Q: The target is the cell division protein ZapA from Bacteroidota, possibly a single domain of it.

Target sequence: MDATQKIKINVVVAERSYRITVNSSDEEKVRKAVDLVNQNVKRNKENNVYRDFQDLLSMSCLQFATENVKYEADHTYRDQCLEQKLEELSALLDENLDS

Starting antibody Fv, numbered sequentially along each chain: VH: QVQLKESGPGLVQPSQTLSLTCTVSGFSDTYYRDNWVRQATGRGLEWMGGVFQVGLTFYNSALKSRLTITRDTSKSQVFLKMHSLQSEDTATYYCARIDFNFDTFILKMQAWGQGTTVTVSS VL: DIQMTQSPASLSASLGETVTIECRASEDIRKALAWYQQKPGKSPQLLIYNANKLETGVPSRFSGSGSGTQYSLKINSLQSEDVASYFCQHIIFSASTFGGGTKLELK

Modelled complex:
């Protein structure tokens, strides 16, 4: 198993610069995440439903956290459905093999 | 469709703590903040504060020092606790939900409870 | 906090008249404003959101306008069921602030 090399990258998140350490294998994913956050913050900033920058970040956090909760629920449901189908198939196979 | 219903004591003594419950029924597939709003008889509406489904809270700065709003998601309930009651706190207390639509940036406080009257004895 | 000043505090008008209620914000609220109707003994009902958007089911004789710090609710051709109190509200992610209200009565 190859060791993941750590690298330092510079990113701008919500108009503030950061130097962060990431696994080299994760750099593309992290840059995608930064782009997604910045697009979301920019879109929220272009609308008039916030008072200050803390509101903008809280809005973005709420949106991403809510989507993650929905994704986790969907993933769990799909896993349960798959397990149920595999159990049904296994039972059917056992019946036909015994006969 | 979301429905809200307030419950709590009708009469409370000065200096005591008010505890109210808002019970929410129905489903919302939007982002939302559940809020407490009060109204003294014949007077205007006063927003007291609100709580998002994830527990993030905001308060009216004039009430913040004596007000706590919490939620229990498993029971679909929102709570108000307010200390140091005075006669000026006599009011009808409403809970109401603001829906947020982050695709269109529409904010609406369209769902209101029927209200519960609280009298702080003189 | 943003303050909302609503005027007049009370208003008398005849059936069929056009009525205008004003709401002034202490700073630019960029159309983050709603209007409500409240009949005696009832909960408030949403009329207008985002300053000028009519809520579903609300009669088209209601309209909202304004920008910056100045906003108005207009009721064309006043009807008897429009006798109520009316409130403006500044509404954003972190806060809500109501105006003081306007009682509308028939002459």

A: Every structure and outcome here reflects how a computational model sees the interface, and none is a laboratory measurement.

Q: Is the VH L56M variant predicted to strengthen or weaken binding to the target?

A: Neither; predicted binding stays about the same. VH Leu56, in CDR-H2, only grazes the target's Ser58, while the longer, more flexible methionine rests against it. Closer contact with a small polar residue apparently adds little, and the starting design remains the current lead.

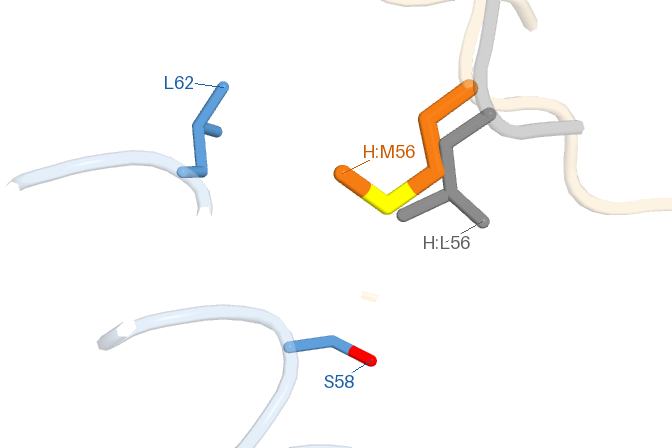
VH L56M near the target's Ser58 and Leu62, with the old side chain in gray, the new one in orange and target residues in blue. Only one of the repeated predictions is pictured each time, with dashes for its possible hydrogen bonds; the discussion ignores those that don't recur across predictions.

Q: What's the verdict on VH F58Y + VL I92E?

A: Unfavourable, with weaker predicted binding. In the current lead, VH Phe58 in CDR-H2 brushes the target's Asp55, and VL Ile92 in CDR-L3 lies against its Val49, Tyr50 and Arg51. The variant cannot be placed reliably, so its contacts are unknown. Glutamate might pair with the arginine, but it would also put a charge beside a hydrophobic valine. That is a plausible cost, although the added hydroxyl at VH 58 could contribute too.

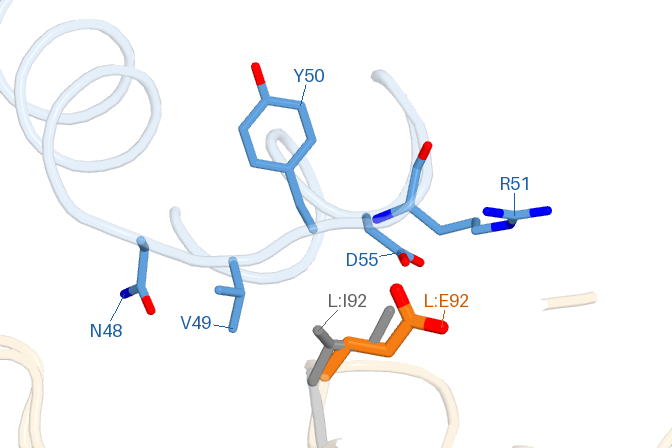
VL I92E beside the target's Val49, Tyr50 and Arg51.

Q: VL R30L + F93Y: good idea or bad idea for binding?

A: Bad idea; predicted binding drops sharply. VL Arg30, in CDR-L1, leans on the target's Asn48 and hydrogen-bonds to the backbone of its Tyr50. VL Phe93, in CDR-L3, sits against the target's Asp55, Ser58, Met59 and Leu62 and shares a backbone hydrogen bond with Val49. Leucine cannot make arginine's side-chain hydrogen bond, and tyrosine brings a hydroxyl to a partly hydrophobic patch. Either could hurt, and the variant has no trustworthy binding mode to examine.

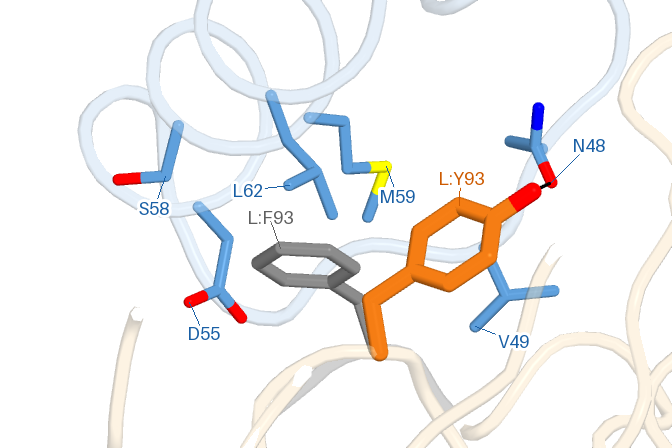
VL F93Y with the target's Val49, Asp55, Ser58, Met59 and Leu62.

Q: If we introduce VL F93I alone, should we expect the binder to improve?

A: No, expect a decline. Isoleucine keeps the position hydrophobic, but it is smaller than phenylalanine and branches next to the backbone. In this setting it may fail to replace the ring's contact with the target's Met59 and Leu62, or may disturb the backbone bond to Val49. The modelled complex is too uncertain to tell.

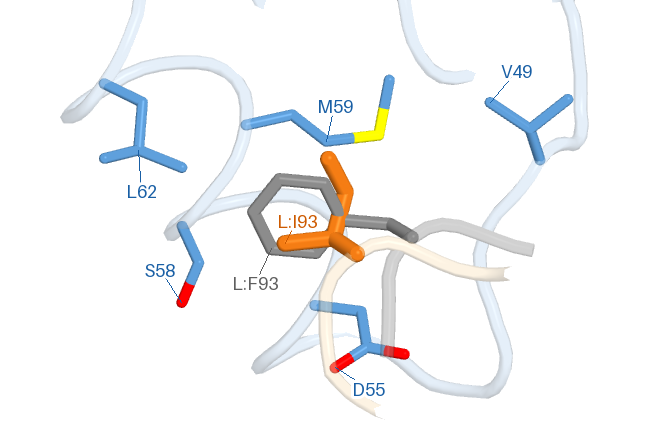
VL F93I facing the target's Asp55, Ser58, Met59 and Leu62.

Q: Is VL F93N predicted to strengthen or weaken binding?

A: Predicted to weaken it greatly, with no convincing placement on the target. Asparagine replaces the ring that covers the target's Met59 and Leu62 with a small polar amide. Since it fares worse than isoleucine, the likely lesson is that this patch needs a hydrophobic partner.

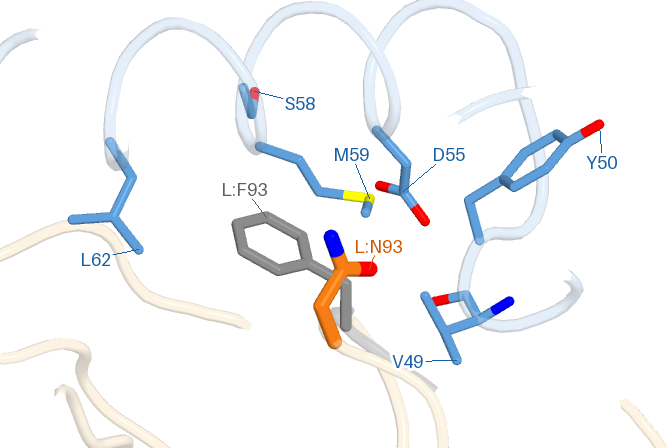
VL F93N, laid onto the earlier design's pose, near the target's Asp55, Ser58, Met59 and Leu62.

Q: What's the verdict on VL S94Y?

A: Strongly unfavourable in the prediction. VL Ser94, in CDR-L3, hydrogen-bonds to the target's Asp55. Tyrosine also has a hydroxyl, but carries it at the far end of a bulky ring, so it probably cannot reach the same spot without crowding the interface. That is an inference, because the variant does not settle into a clear binding mode.

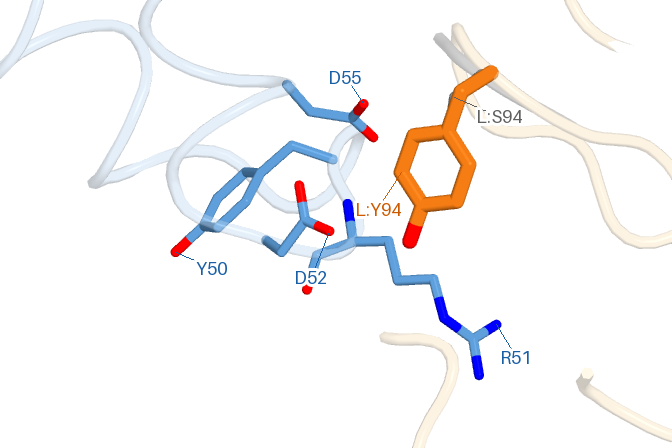
VL S94Y, overlaid on the earlier design's pose, near the target's Tyr50, Arg51, Asp52 and Asp55.

Q: Is VL I92L + S94H a good idea or a bad idea?

A: A bad idea; computed affinity falls steeply, and the new contacts cannot be read with confidence. Leucine reshapes the side chain lying on the target's Val49, Tyr50 and Arg51, while histidine puts a ring where serine bonds to Asp55. The result fits the idea that VL 94 needs to stay small, but leucine's share of the loss is unknown.

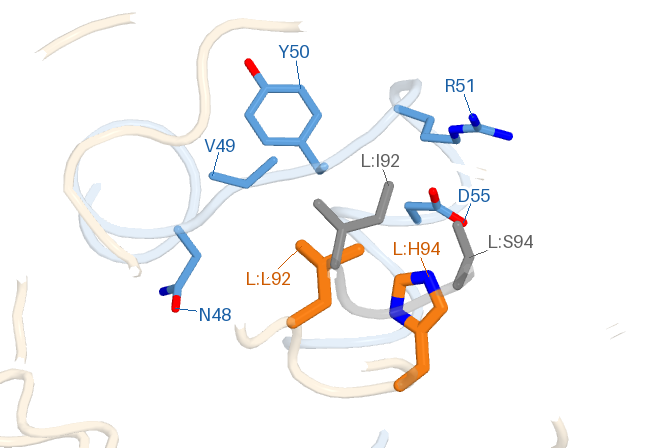
VL I92L + S94H with the target's Val49, Tyr50, Arg51 and Asp55.

Q: Should we expect VH F52T to improve the binder?

A: No, expect no meaningful change. VH Phe52, in CDR-H2, packs against the target's Leu62, which the shorter threonine hardly reaches. Neighbouring VH Gln53 now contacts that leucine and may make up the difference. The ring seems dispensable, but the starting design is still the current lead.

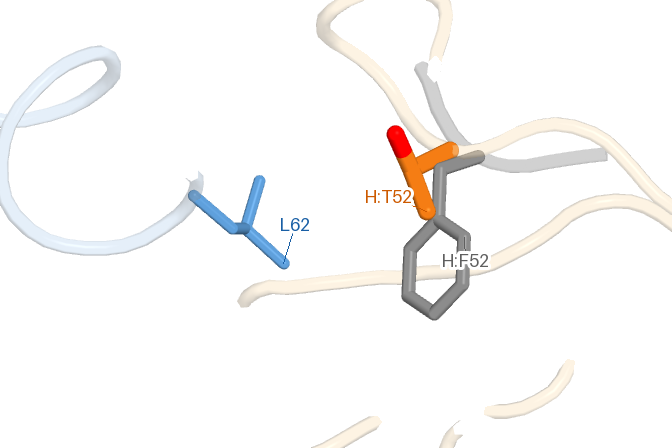
VH F52T next to the target's Leu62.

Q: Is VH V54W + VL I92F predicted to strengthen or weaken binding?

A: Predicted to weaken it. VH Val54, in CDR-H2, sits on the target's Leu62, and VL Ile92 on the loop from Val49 to Arg51. Both compact side chains become aromatic rings, and the model no longer places the antibody with confidence. Crowding at either site is possible, since extra hydrophobic surface helps only where there is room for it.

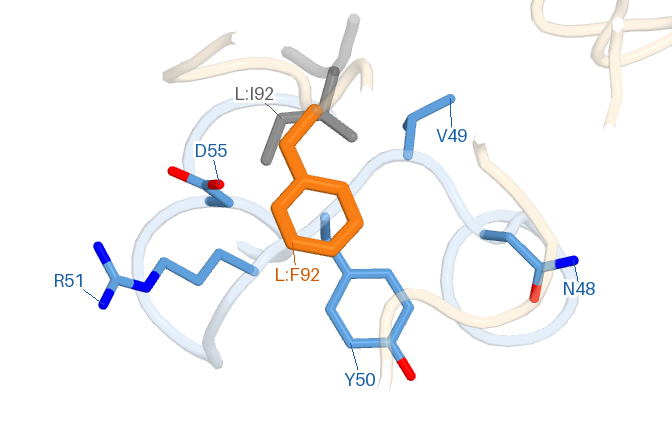
VL I92F alongside the target's Val49, Tyr50 and Arg51.

Q: What's the verdict on VH D103E + VL F93T?

A: Unfavourable, with much weaker predicted binding and no dependable pose. VH Asp103, in CDR-H3, hydrogen-bonds to the target's Arg43 through its backbone, which glutamate could in principle still do. Threonine at VL 93 gives up much of the hydrophobic surface facing the target's Met59 and Leu62. That echoes the asparagine result, though these two substitutions are not tested separately.

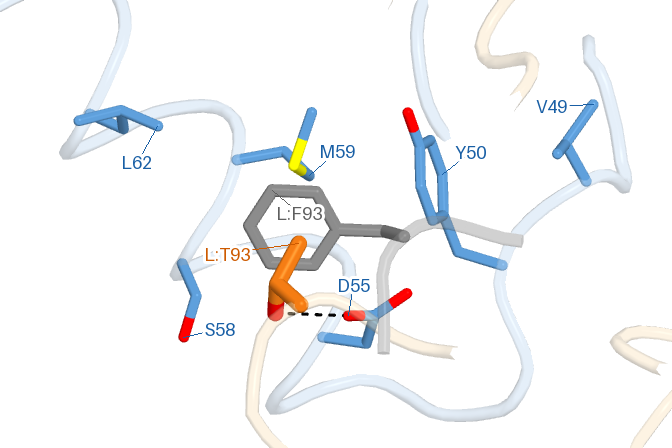
VL F93T near the target's Asp55, Ser58, Met59 and Leu62.

Q: VH F52T + F105N: good idea or bad idea?

A: Good idea; predicted affinity rises, and this variant becomes the current lead. VH Phe105, in CDR-H3, lies among the target's Arg43, Asn44, Asn47 and Val49, mostly polar company for an aromatic ring. Asparagine instead rests on Asn48 and hydrogen-bonds to the backbone of Val49. VH Thr52 again only skims the target's Leu62, with VH Gln53 stepping in.

Nearby contacts shift as well. The backbone of VH Phe102 gains a hydrogen bond to the target's Asn48, and VL Arg30 moves its packing from Asn48 to Val49. VH Leu107 leaves Val49, and VL Phe93 loses its backbone bond to that residue. Because F52T alone is neutral, F105N is the likelier source of the gain, although the two may cooperate.

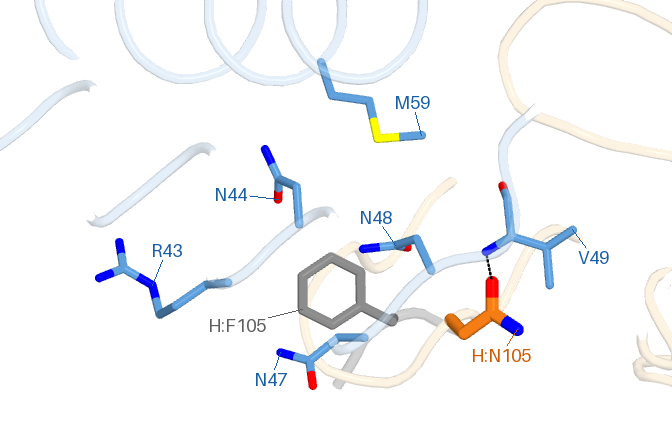
VH F105N among the target's Arg43, Asn44, Asn47, Asn48 and Val49.

Q: If we introduce VL F93I into this new lead, should we expect it to improve?

A: Yes, improvement is expected, and the substitution is carried forward. Here VL Phe93 contacts the target's Ser58, Met59 and Leu62, whereas isoleucine contacts Asp55, Ser58 and Met59. On the VH side, Leu56 comes to rest on the target's Leu62 and Phe58 on its Ser58.

The same substitution is predicted to harm the starting design, so context matters. One reading is that, with the backbone bond to Val49 already gone, a smaller hydrophobic residue can keep Met59 covered while letting CDR-H2 settle closer.

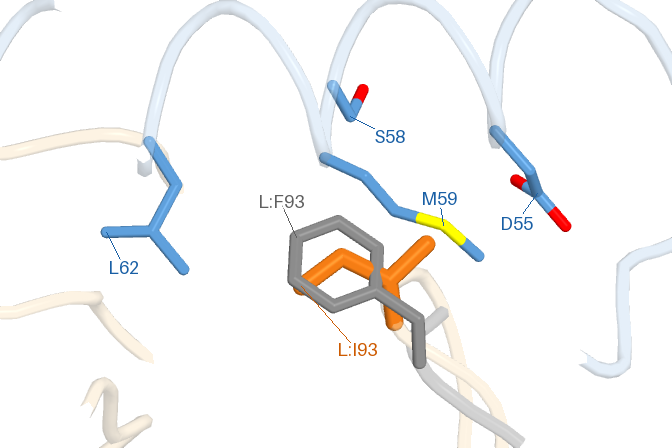
VL F93I with the target's Asp55, Ser58, Met59 and Leu62.

Q: Is VH V54Y + VL I92R predicted to strengthen or weaken binding?

A: Predicted to weaken it severely, leaving no credible pose. In the current lead, VH Val54 nestles against the target's Leu62, Ala65 and Thr66, where tyrosine may be too large. VL Ile92 touches the target's Val49 and Arg51, so arginine would bring a positive charge close to another. Either could explain the loss.

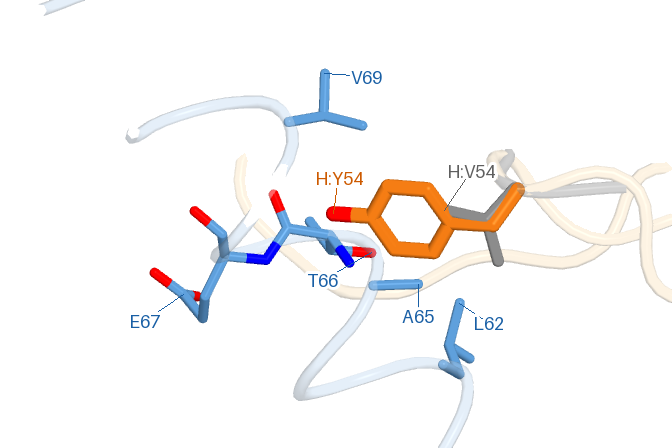
VH V54Y, laid onto the earlier design's pose, near the target's Leu62, Ala65 and Thr66.

Q: What's the verdict on VL I92F by itself?

A: Unfavourable; predicted binding is weaker. Phenylalanine keeps isoleucine's contacts with the target's Val49 and Arg51 and adds Tyr50, while the backbone of VL Ser94 gains a hydrogen bond to Asp55. These contacts do not explain the decline, and they show that touching more of the target need not mean a better fit. The current lead keeps its isoleucine.

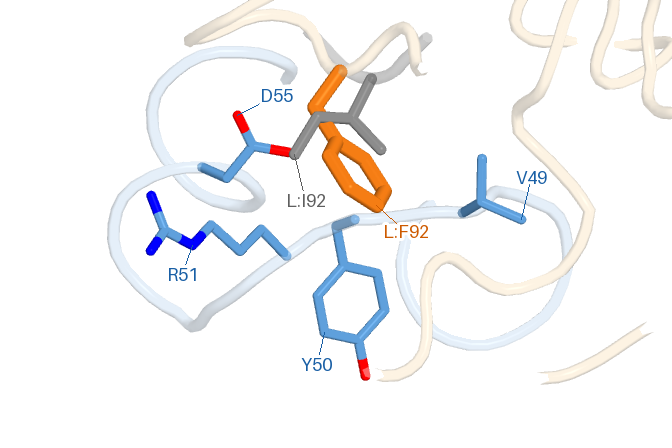
VL I92F against the target's Val49, Tyr50 and Arg51.

Q: Is VH L107Q a good idea or a bad idea for binding?

A: A good idea; computed affinity rises, making this the current lead. Neither leucine nor glutamine at this CDR-H3 position holds a steady contact with the target, so direct contacts cannot account for the gain. With leucine no longer resting on the target's Val49, a polar side chain may simply suit the loop better, but that is conjecture.

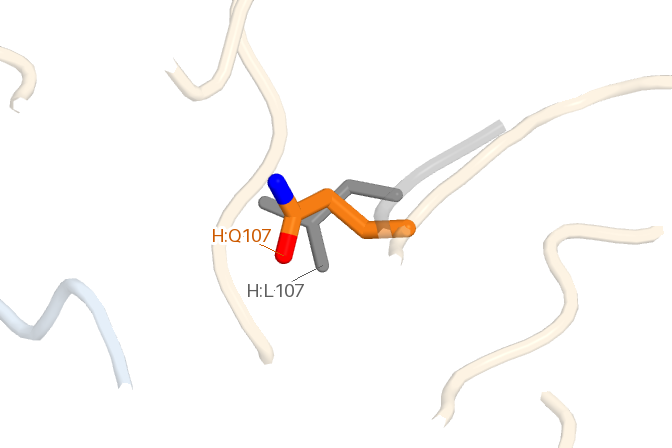
VH L107Q, with no target residue close enough to be drawn.

Q: Which design comes out best overall?

A: The one carrying VH F52T + F105N + L107Q and VL F93I. It is predicted to bind far better than the starting design, with moderate confidence in the modelled interface.

Final sequence: VH: QVQLKESGPGLVQPSQTLSLTCTVSGFSDTYYRDNWVRQATGRGLEWMGGVTQVGLTFYNSALKSRLTITRDTSKSQVFLKMHSLQSEDTATYYCARIDFNFDTNIQKMQAWGQGTTVTVSS VL: DIQMTQSPASLSASLGETVTIECRASEDIRKALAWYQQKPGKSPQLLIYNANKLETGVPSRFSGSGSGTQYSLKINSLQSEDVASYFCQHIIISASTFGGGTKLELK

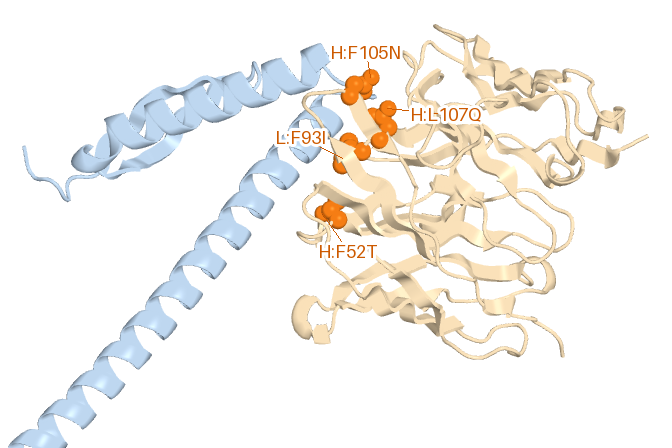
The final complex, with the target in pale blue, the binder in pale orange and the side chains that differ from the start as orange spheres.

Q: What does this target want from a binder?

A: The predictions favour hydrophobic cover for the target's helical face around Met59 and Leu62. VH Tyr31, Val54, Leu56 and Phe102 provide it with VL Ile93, while VH 52 can do without its ring. The target's neighbouring loop takes a mixture: VL Ala32 and Ile92 rest on Val49, and VL Arg30 and the backbone of VH Phe102 hydrogen-bond to Asn48.

Polar partners line the edges. VL Ser94 hydrogen-bonds to the target's Asp55 and VH Tyr31 to Glu67. VH Asp29 forms a salt bridge with the target's Lys70, and VL Asp1 with Arg51, though neither bridge is tested by substitution.

The predictions also favour polar amides at VH 105 and 107, even though neither holds a clear target contact in the final model. They favour isoleucine at VL 92, a small hydrogen-bonding residue at VL 94, and a hydrophobic one at VL 93 whose best size depends on its surroundings. They argue against small polar residues at VL 93 and rings at VL 92 or 94. Charges at VL 92 and rings at VH 54 also look unpromising, but that evidence comes only from paired substitutions.